# Designing a minibinder against DinB

An arginine stands out on a surface loop of our target, the damage-inducible protein DinB from Alphaproteobacteria. It shares the site with a cluster of histidines and several aromatic side chains.

Target sequence: MTDMTRMMTHYMAWANRVMMNSVAKLPEAEISKPRQALFGTIAHTFNHILVIEDIFRAHLEGRKHGYTARNTKASPPFAEVRERLGAMDLYYVDLAERLSVEELNETVHFEFVGGGAGAMTRQEILLHLVNHATYHRGFVSDMLFQIPFSADANDLTVFLRDAWPALKH

Starting binder, 76 residues: QDLESFADLDEEQLQEVEIKAQQMVFQAQDGDFGPPKLDPDYYDLDDPIEAAAFQLAQEYIETGDLEEAVEYAKNR

A model of the two together, with the target as the first chain:
Amino acid sequence: MTDMTRMMTHYMAWANRVMMNSVAKLPEAEISKPRQALFGTIAHTFNHILVIEDIFRAHLEGRKHGYTARNTKASPPFAEVRERLGAMDLYYVDLAERLSVEELNETVHFEFVGGGAGAMTRQEILLHLVNHATYHRGFVSDMLFQIPFSADANDLTVFLRDAWPALKH
Amino acid sequence: QDLESFADLDEEQLQEVEIKAQQMVFQAQDGDFGPPKLDPDYYDLDDPIEAAAFQLAQEYIETGDLEEAVEYAKNR
């Protein structure tokens, strides 16, 4: 069924937007502050989400990408990351809206950044991206707590209550 | 970037090296199930702490065991 994949892709876009809107209220110095975190800063953590979404978009489109790692040396400014991630999330929402059940079950073949062949169905790719973004938003939440700062609630159950009913028609 | 770099580190610096190496390993692999990709261009390898951490990250990727990698690096 395509409805669950559509719902989860909408959740990713909504949750990233909600958290990034909250983060945008912070001084730039806090967003770019080096912390003891897996990707160093709040901005770089969101940039990593964007990098992975961008890599898998290339896989889905059957084209090469320019990444030599699952990261970048430095994060772009947060405003740029926010704009690009928002646009990338909307690409995935549109894709999930257009794909048939048959297309979702088709296998995409690609090459990993570290080399070697990979294969995933389109549905597996979409659900991976949703899960991966959620995972990293968790790390952002912990960094925000340490400031301290609290982002607007963005877990799946909040989305299902407050946003999804209007989107599913 | 060798045994001399590790020999010059005190206990606090070695802990910093271990933390940074774990960070580097995570960054090299997180995002899919493909092989880790550790790129030296992403780090400041002129910094002794970063260089030691990068070497430790390489050993960890090879062995899969941070404790063993640390011991191997100390004994090289």

Every structure here is a prediction, and every verdict on binding is computed from those structures, not measured.

The binder's first helix lies against target Leu38 and Phe39. In the following loop, binder Asp30 hydrogen-bonds to target His48, His132 and His136, while binder Asp32 forms a salt bridge with that arginine, Arg70. Each mutant is built on the running best and compared with it.

## F6L/K37A

What happens when F6L/K37A trims two side chains? The modelled interface improves, and this mutant becomes the running best.

Binder Ala37 still touches target Val113 but lacks the lysine's contact with Gly114 and hydrogen bond to the Thr68 backbone. Elsewhere, binder Gln27 gains a hydrogen bond to target Asn71, which may compensate. Position 6 has no stable contact, and neither mutation can be credited alone.

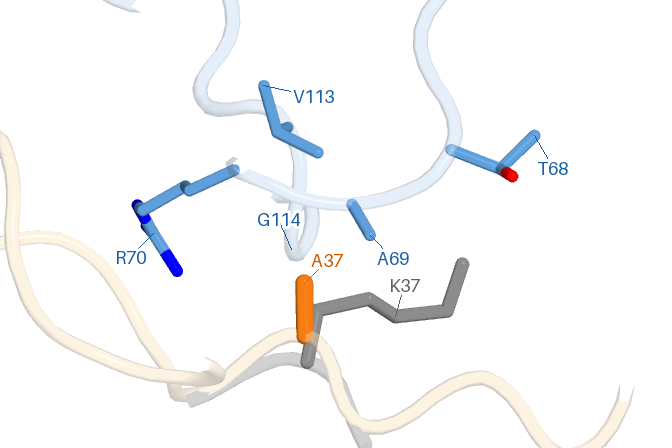
K37A near target Thr68, Val113 and Gly114, with the old side chain gray, the new one orange and target residues blue. Dashes in these pictures mark polar contacts in a single prediction; a bond that most other predictions lack is treated as absent in the text.

## P35D/Y42T

How does the binder take P35D/Y42T, which removes two rings? The modelled interface is about the same, so the running best stays.

Binder Asp35 keeps the backbone hydrogen bond to target Arg70 but loses proline's packing against Phe112, Gly114 and Gly115. Binder Tyr42 bonds to target Thr68 and spreads along that loop, whereas threonine meets only Thr72. Both rings appear dispensable.

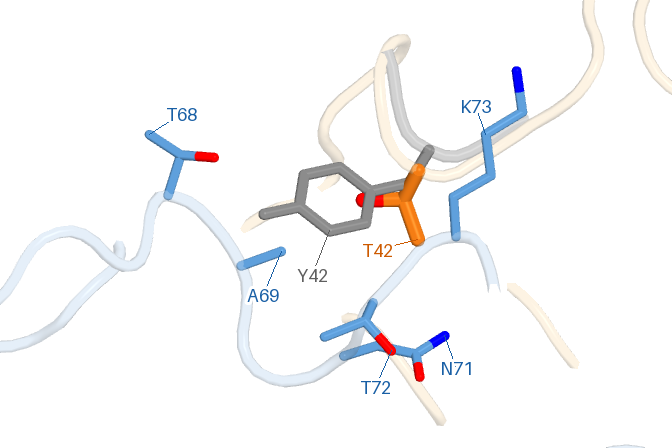
Y42T beside target Thr68, Ala69, Asn71, Thr72 and Lys73.

## F26K/Q29W/D30S/D32R

What does the more positive F26K/Q29W/D30S/D32R do? The modelled interface deteriorates sharply, and the binder can no longer be placed reliably.

Only the old contacts offer clues. Binder Phe26 sits among target Leu38, Phe39, Tyr135 and His136, Asp30 engages the histidines, and Asp32 pairs with target Arg70, which an arginine might repel. Any of these changes could contribute.

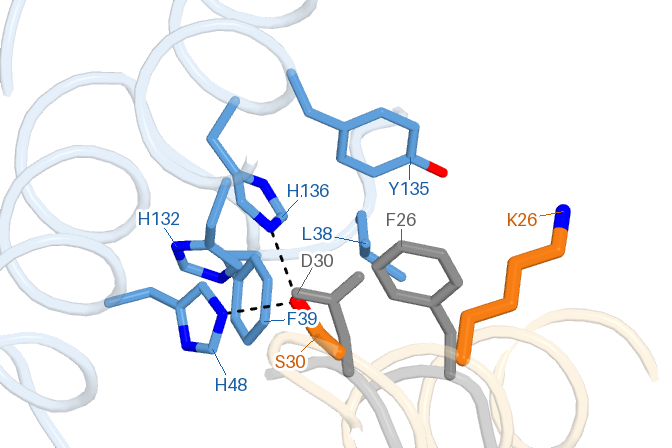
D30S and F26K with target Leu38, Phe39, His48, His132, Tyr135 and His136.

## A28S/D32Q/F33Q/G34A

And if A28S/D32Q/F33Q/G34A alters the helix end and loop? The modelled interface deteriorates greatly, leaving no trustworthy pose.

Binder Gln32 lacks the charge to pair with target Arg70, and F33Q removes a ring from target Phe112 and Met120. Replacing glycine may also restrict the loop. These effects cannot be separated.

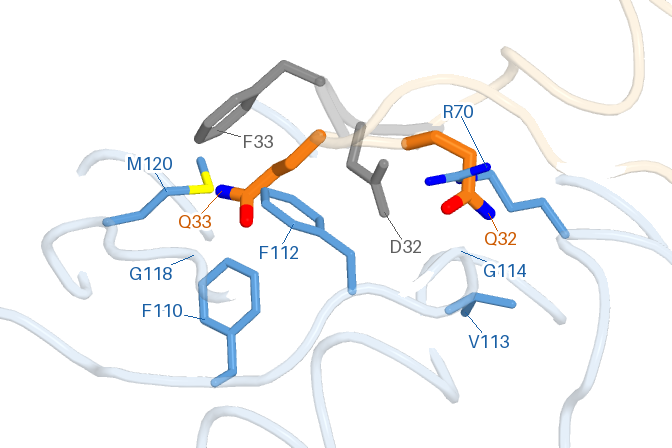
D32Q and F33Q, laid onto the earlier design's pose, near target Arg70, Phe112 and Met120.

## L3F/F33G/A37H/Y42T

Where does L3F/F33G/A37H/Y42T lead? It improves the modelled interface, and all four mutations carry forward.

Binder His37 restores the hydrogen bond to the target's Thr68 backbone, and binder Asp32 gains one to the backbone of target Val113. Binder Gly33 only grazes target Phe112, but its flexibility may help the loop settle. Binder Thr42 again meets just target Thr72, and position 3 has no lasting contact. The new hydrogen bonds plausibly outweigh the lost packing.

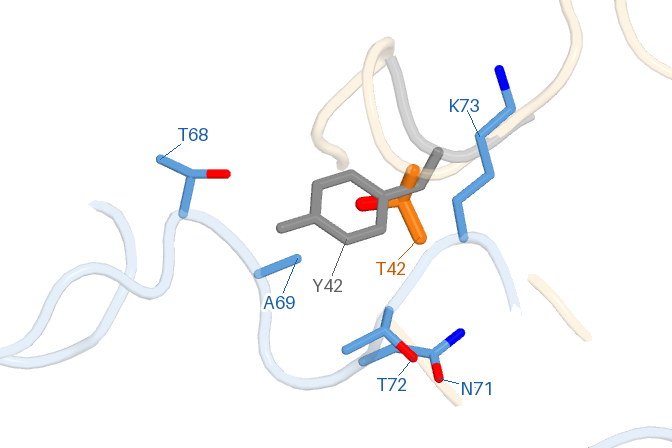
Y42T against target Thr68, Ala69, Asn71, Thr72 and Lys73.

## Q27A/H37K/D41S/Y43R

What would you expect from Q27A/H37K/D41S/Y43R? The modelled interface deteriorates.

Binder Ala27 still touches target Phe39 but lacks the amide that bonds to Asn71 and the Leu38 backbone. Binder Lys37 reproduces histidine's contacts, and positions 41 and 43 remain peripheral, so the missing amide is the likeliest cause.

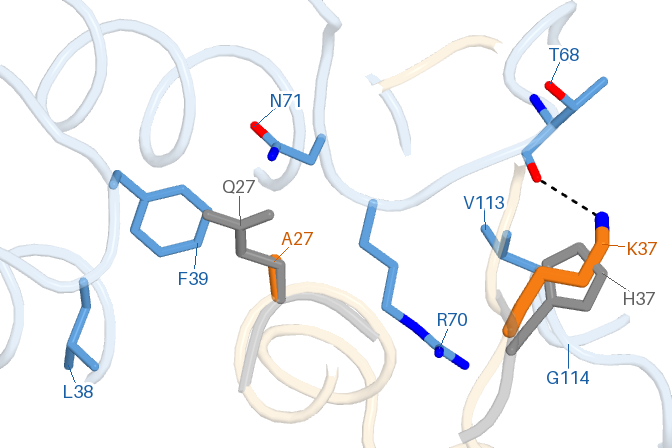
Q27A and H37K with target Leu38, Phe39, Thr68, Asn71 and Gly114.

## I19F/P35D

Does I19F/P35D shift the balance? The modelled interface holds roughly steady, and neither mutation is kept.

Binder Phe19 rests against target Gln36, which isoleucine only brushes. Binder Asp35 preserves the bond to target Arg70, a backbone interaction that needs no proline ring.

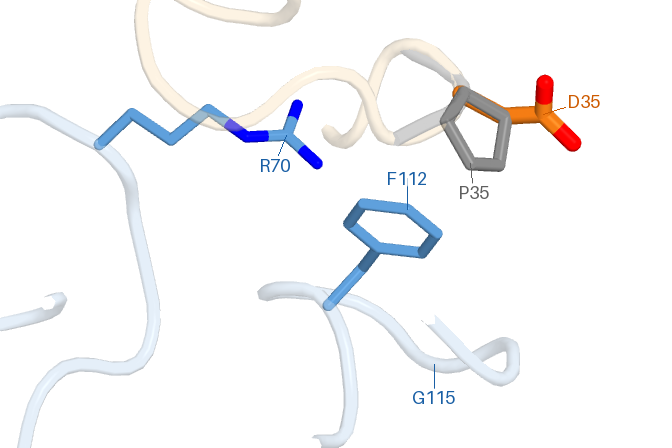
P35D near target Arg70, Phe112 and Gly115.

## F26I/P35A

What about the smaller side chains of F26I/P35A? They leave the modelled interface essentially level, and the running best stands.

Binder Ile26 retains contact with target Leu38 while losing Phe39 and His136, and binder Ala35 keeps the backbone bond to target Arg70. A hydrophobic side chain at position 26 may be enough without being aromatic.

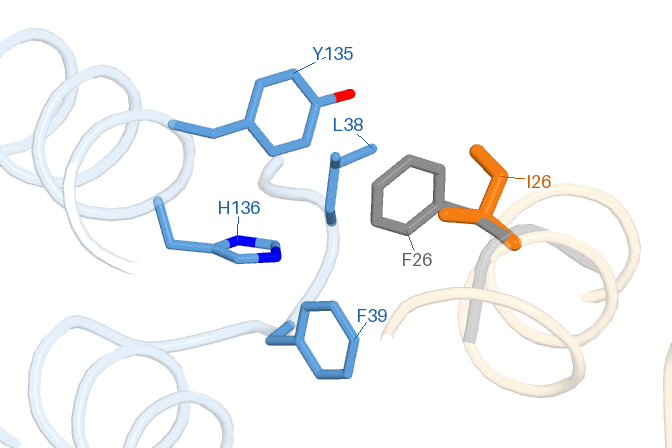
F26I among target Leu38, Phe39, Tyr135 and His136.

## F26Y/D30S/D39T/D44K

How does F26Y/D30S/D39T/D44K fare? The modelled interface deteriorates severely.

Binder Tyr26 preserves phenylalanine's contacts, but Ser30 bonds only to target His48, releasing His132 and His136. A short hydroxyl probably cannot span the cluster as a branched, charged carboxylate does. Binder Thr39 also loses the hydrogen bond to target Thr68 and may share the blame, while position 44 stays marginal.

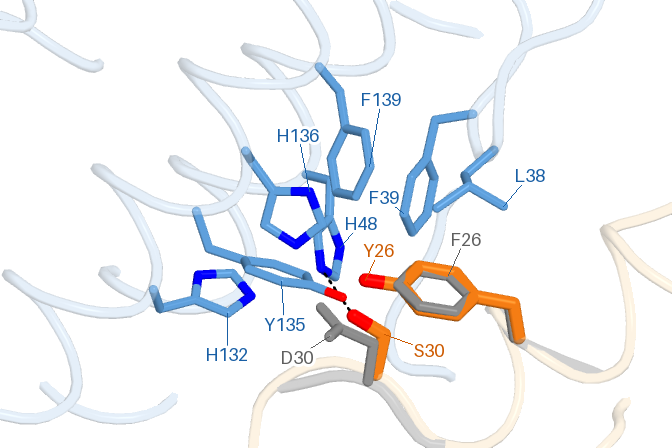
D30S and F26Y facing target Leu38, Phe39, His48, His132 and His136.

## I19T/Q23F/D30W/G33F

What follows when I19T/Q23F/D30W/G33F adds aromatic rings? The result is a large deterioration of the modelled interface.

Binder Trp30 lies against target Leu38, His48, Tyr135 and His136 but forms none of aspartate's hydrogen bonds. Binder Phe23 likewise trades a bond to the target's Ala37 backbone for packing, and the binder's Phe26 and Asp32 lose contacts too. Bulk seems a poor substitute for matched polar groups here.

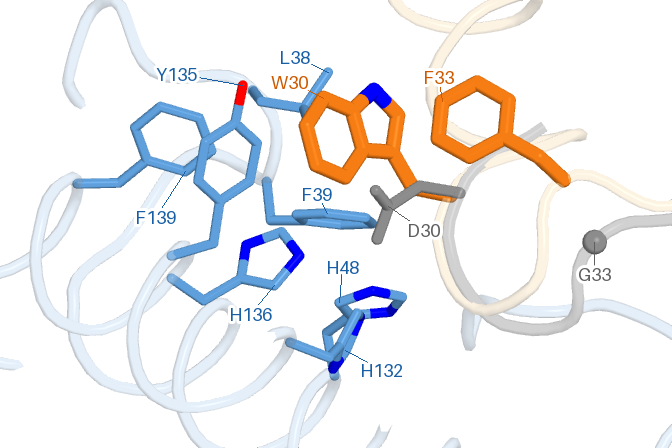
D30W and G33F, with target Leu38, His48, His132, Tyr135 and His136.

## E18I/Q29R/H37K/T42E

Does rearranging charges through E18I/Q29R/H37K/T42E matter? It does: the modelled interface deteriorates.

The local contacts do not explain why. Binder Lys37 keeps the bond to target Thr68, and binder Glu42 adds one to the backbone of target Lys73. The cost may be indirect, since binder Phe26 and Asp39 both lose packing.

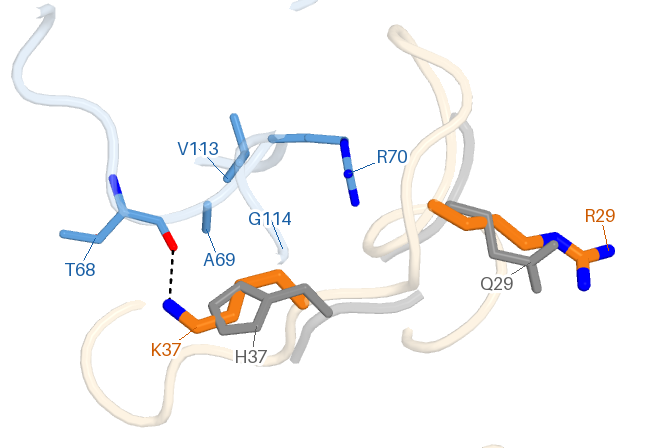
H37K and Q29R near target Thr68, Arg70, Val113 and Gly114.

## F26T/D39W/Y43F/D44E

Which way does F26T/D39W/Y43F/D44E go? With this mutant the modelled interface deteriorates.

Binder Trp39 still bonds to target Thr68, and binder Glu44 gains a salt bridge with target Lys73. Binder Thr26 touches only target Leu38, just like the tolerated isoleucine. If that position is responsible, threonine's smaller size or polarity may be the reason.

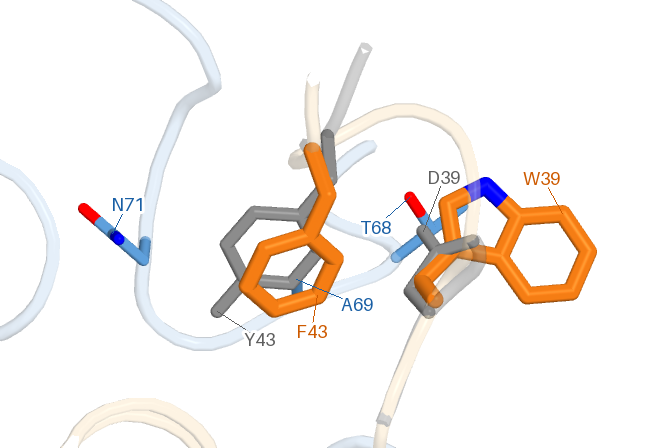
D39W and Y43F beside target Thr68, Ala69 and Asn71.

## Q27N/G31M

What if Q27N/G31M shortens one side chain and adds another? The modelled interface deteriorates steeply.

Binder Asn27 keeps the bond to the target's Leu38 backbone but loses the one to Asn71. Binder Met31 retains its backbone bond to target His128 and adds packing against His132 and Tyr135. Glutamine's reach, glycine's freedom to turn, or both may be needed.

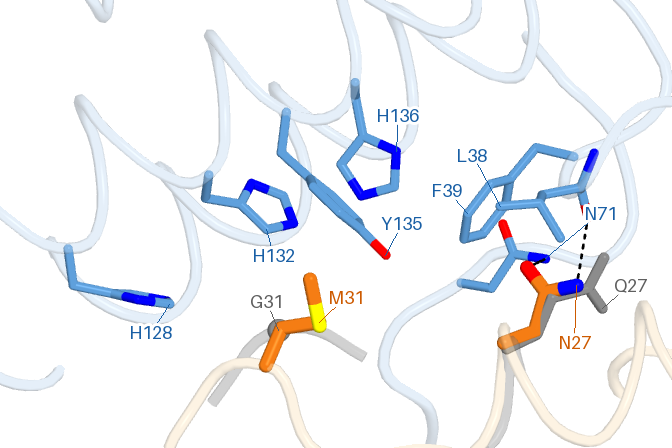
Q27N and G31M with target Leu38, Asn71, His128, His132 and Tyr135.

## E18I/I19F/A73L

What comes of the more hydrophobic E18I/I19F/A73L? The modelled interface improves, giving a new running best.

Binder Phe19 settles against target Gln36, while Ile18 and Leu73 make no persistent target contact. The same Phe19 contact brings no gain alongside P35D, so contacts alone do not account for this result.

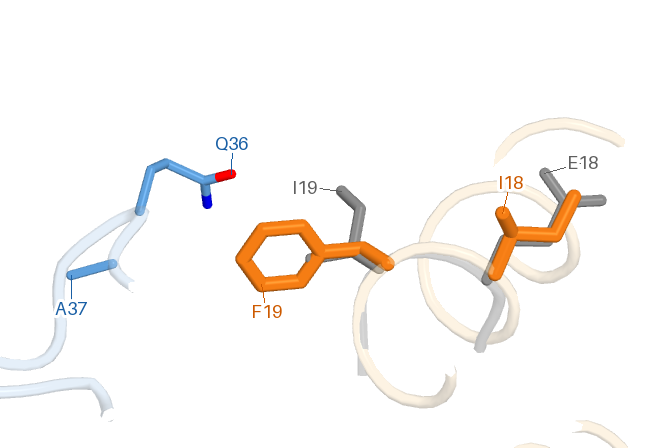
I19F and E18I near target Gln36 and Ala37.

## P35T/H37Q

How does the loop respond to P35T/H37Q? The modelled interface deteriorates.

Binder Gln37 still touches target Gly114 but loses the hydrogen bond to the Thr68 backbone. Binder Thr35 keeps its backbone bond to target Arg70, as the tolerated aspartate and alanine do. That points toward H37Q, although threonine could also strain the loop.

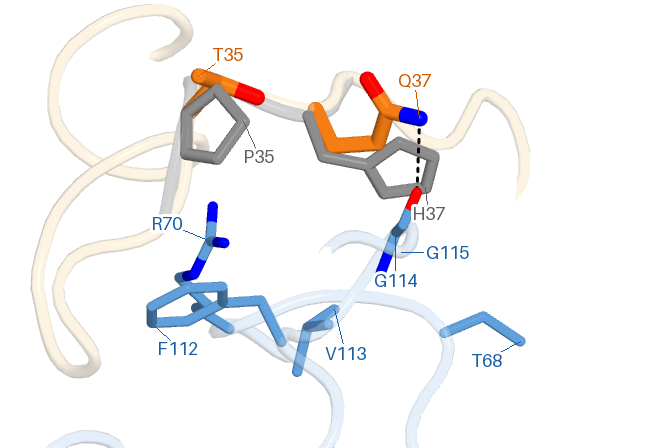
H37Q and P35T with target Thr68, Arg70 and Gly114.

## What this target wants

The best design overall is the E18I/I19F/A73L mutant, which differs from the start by L3F/F6L/E18I/I19F/F33G/K37H/Y42T/A73L. Its modelled interface is greatly improved and confidently predicted.

Final sequence: QDFESLADLDEEQLQEVIFKAQQMVFQAQDGDGGPPHLDPDTYDLDDPIEAAAFQLAQEYIETGDLEEAVEYLKNR

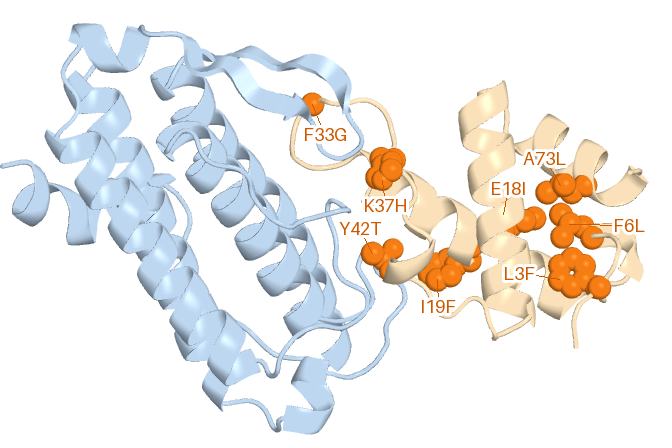
The final complex, with the target pale blue, the binder pale orange and side chains that differ from the start as orange spheres.

The predictions favor a polar core on the binder: Asp30 at the target's histidine cluster, Asp32 paired with target Arg70, and glycine between them. On the helix, they favor glutamines at 23 and 27 that reach the target backbone, and a sizeable hydrophobic residue at 26 against target Leu38. Binder His37 and Asp39 suit target Thr68, while positions 33, 35 and 42 can do without their rings.

Because the mutations come in groups, these preferences are inferences. The predictions disfavor mutants that remove either central carboxylate, shorten Gln27, put lysine or threonine at 26, or exchange the central hydrogen bonds for aromatic bulk.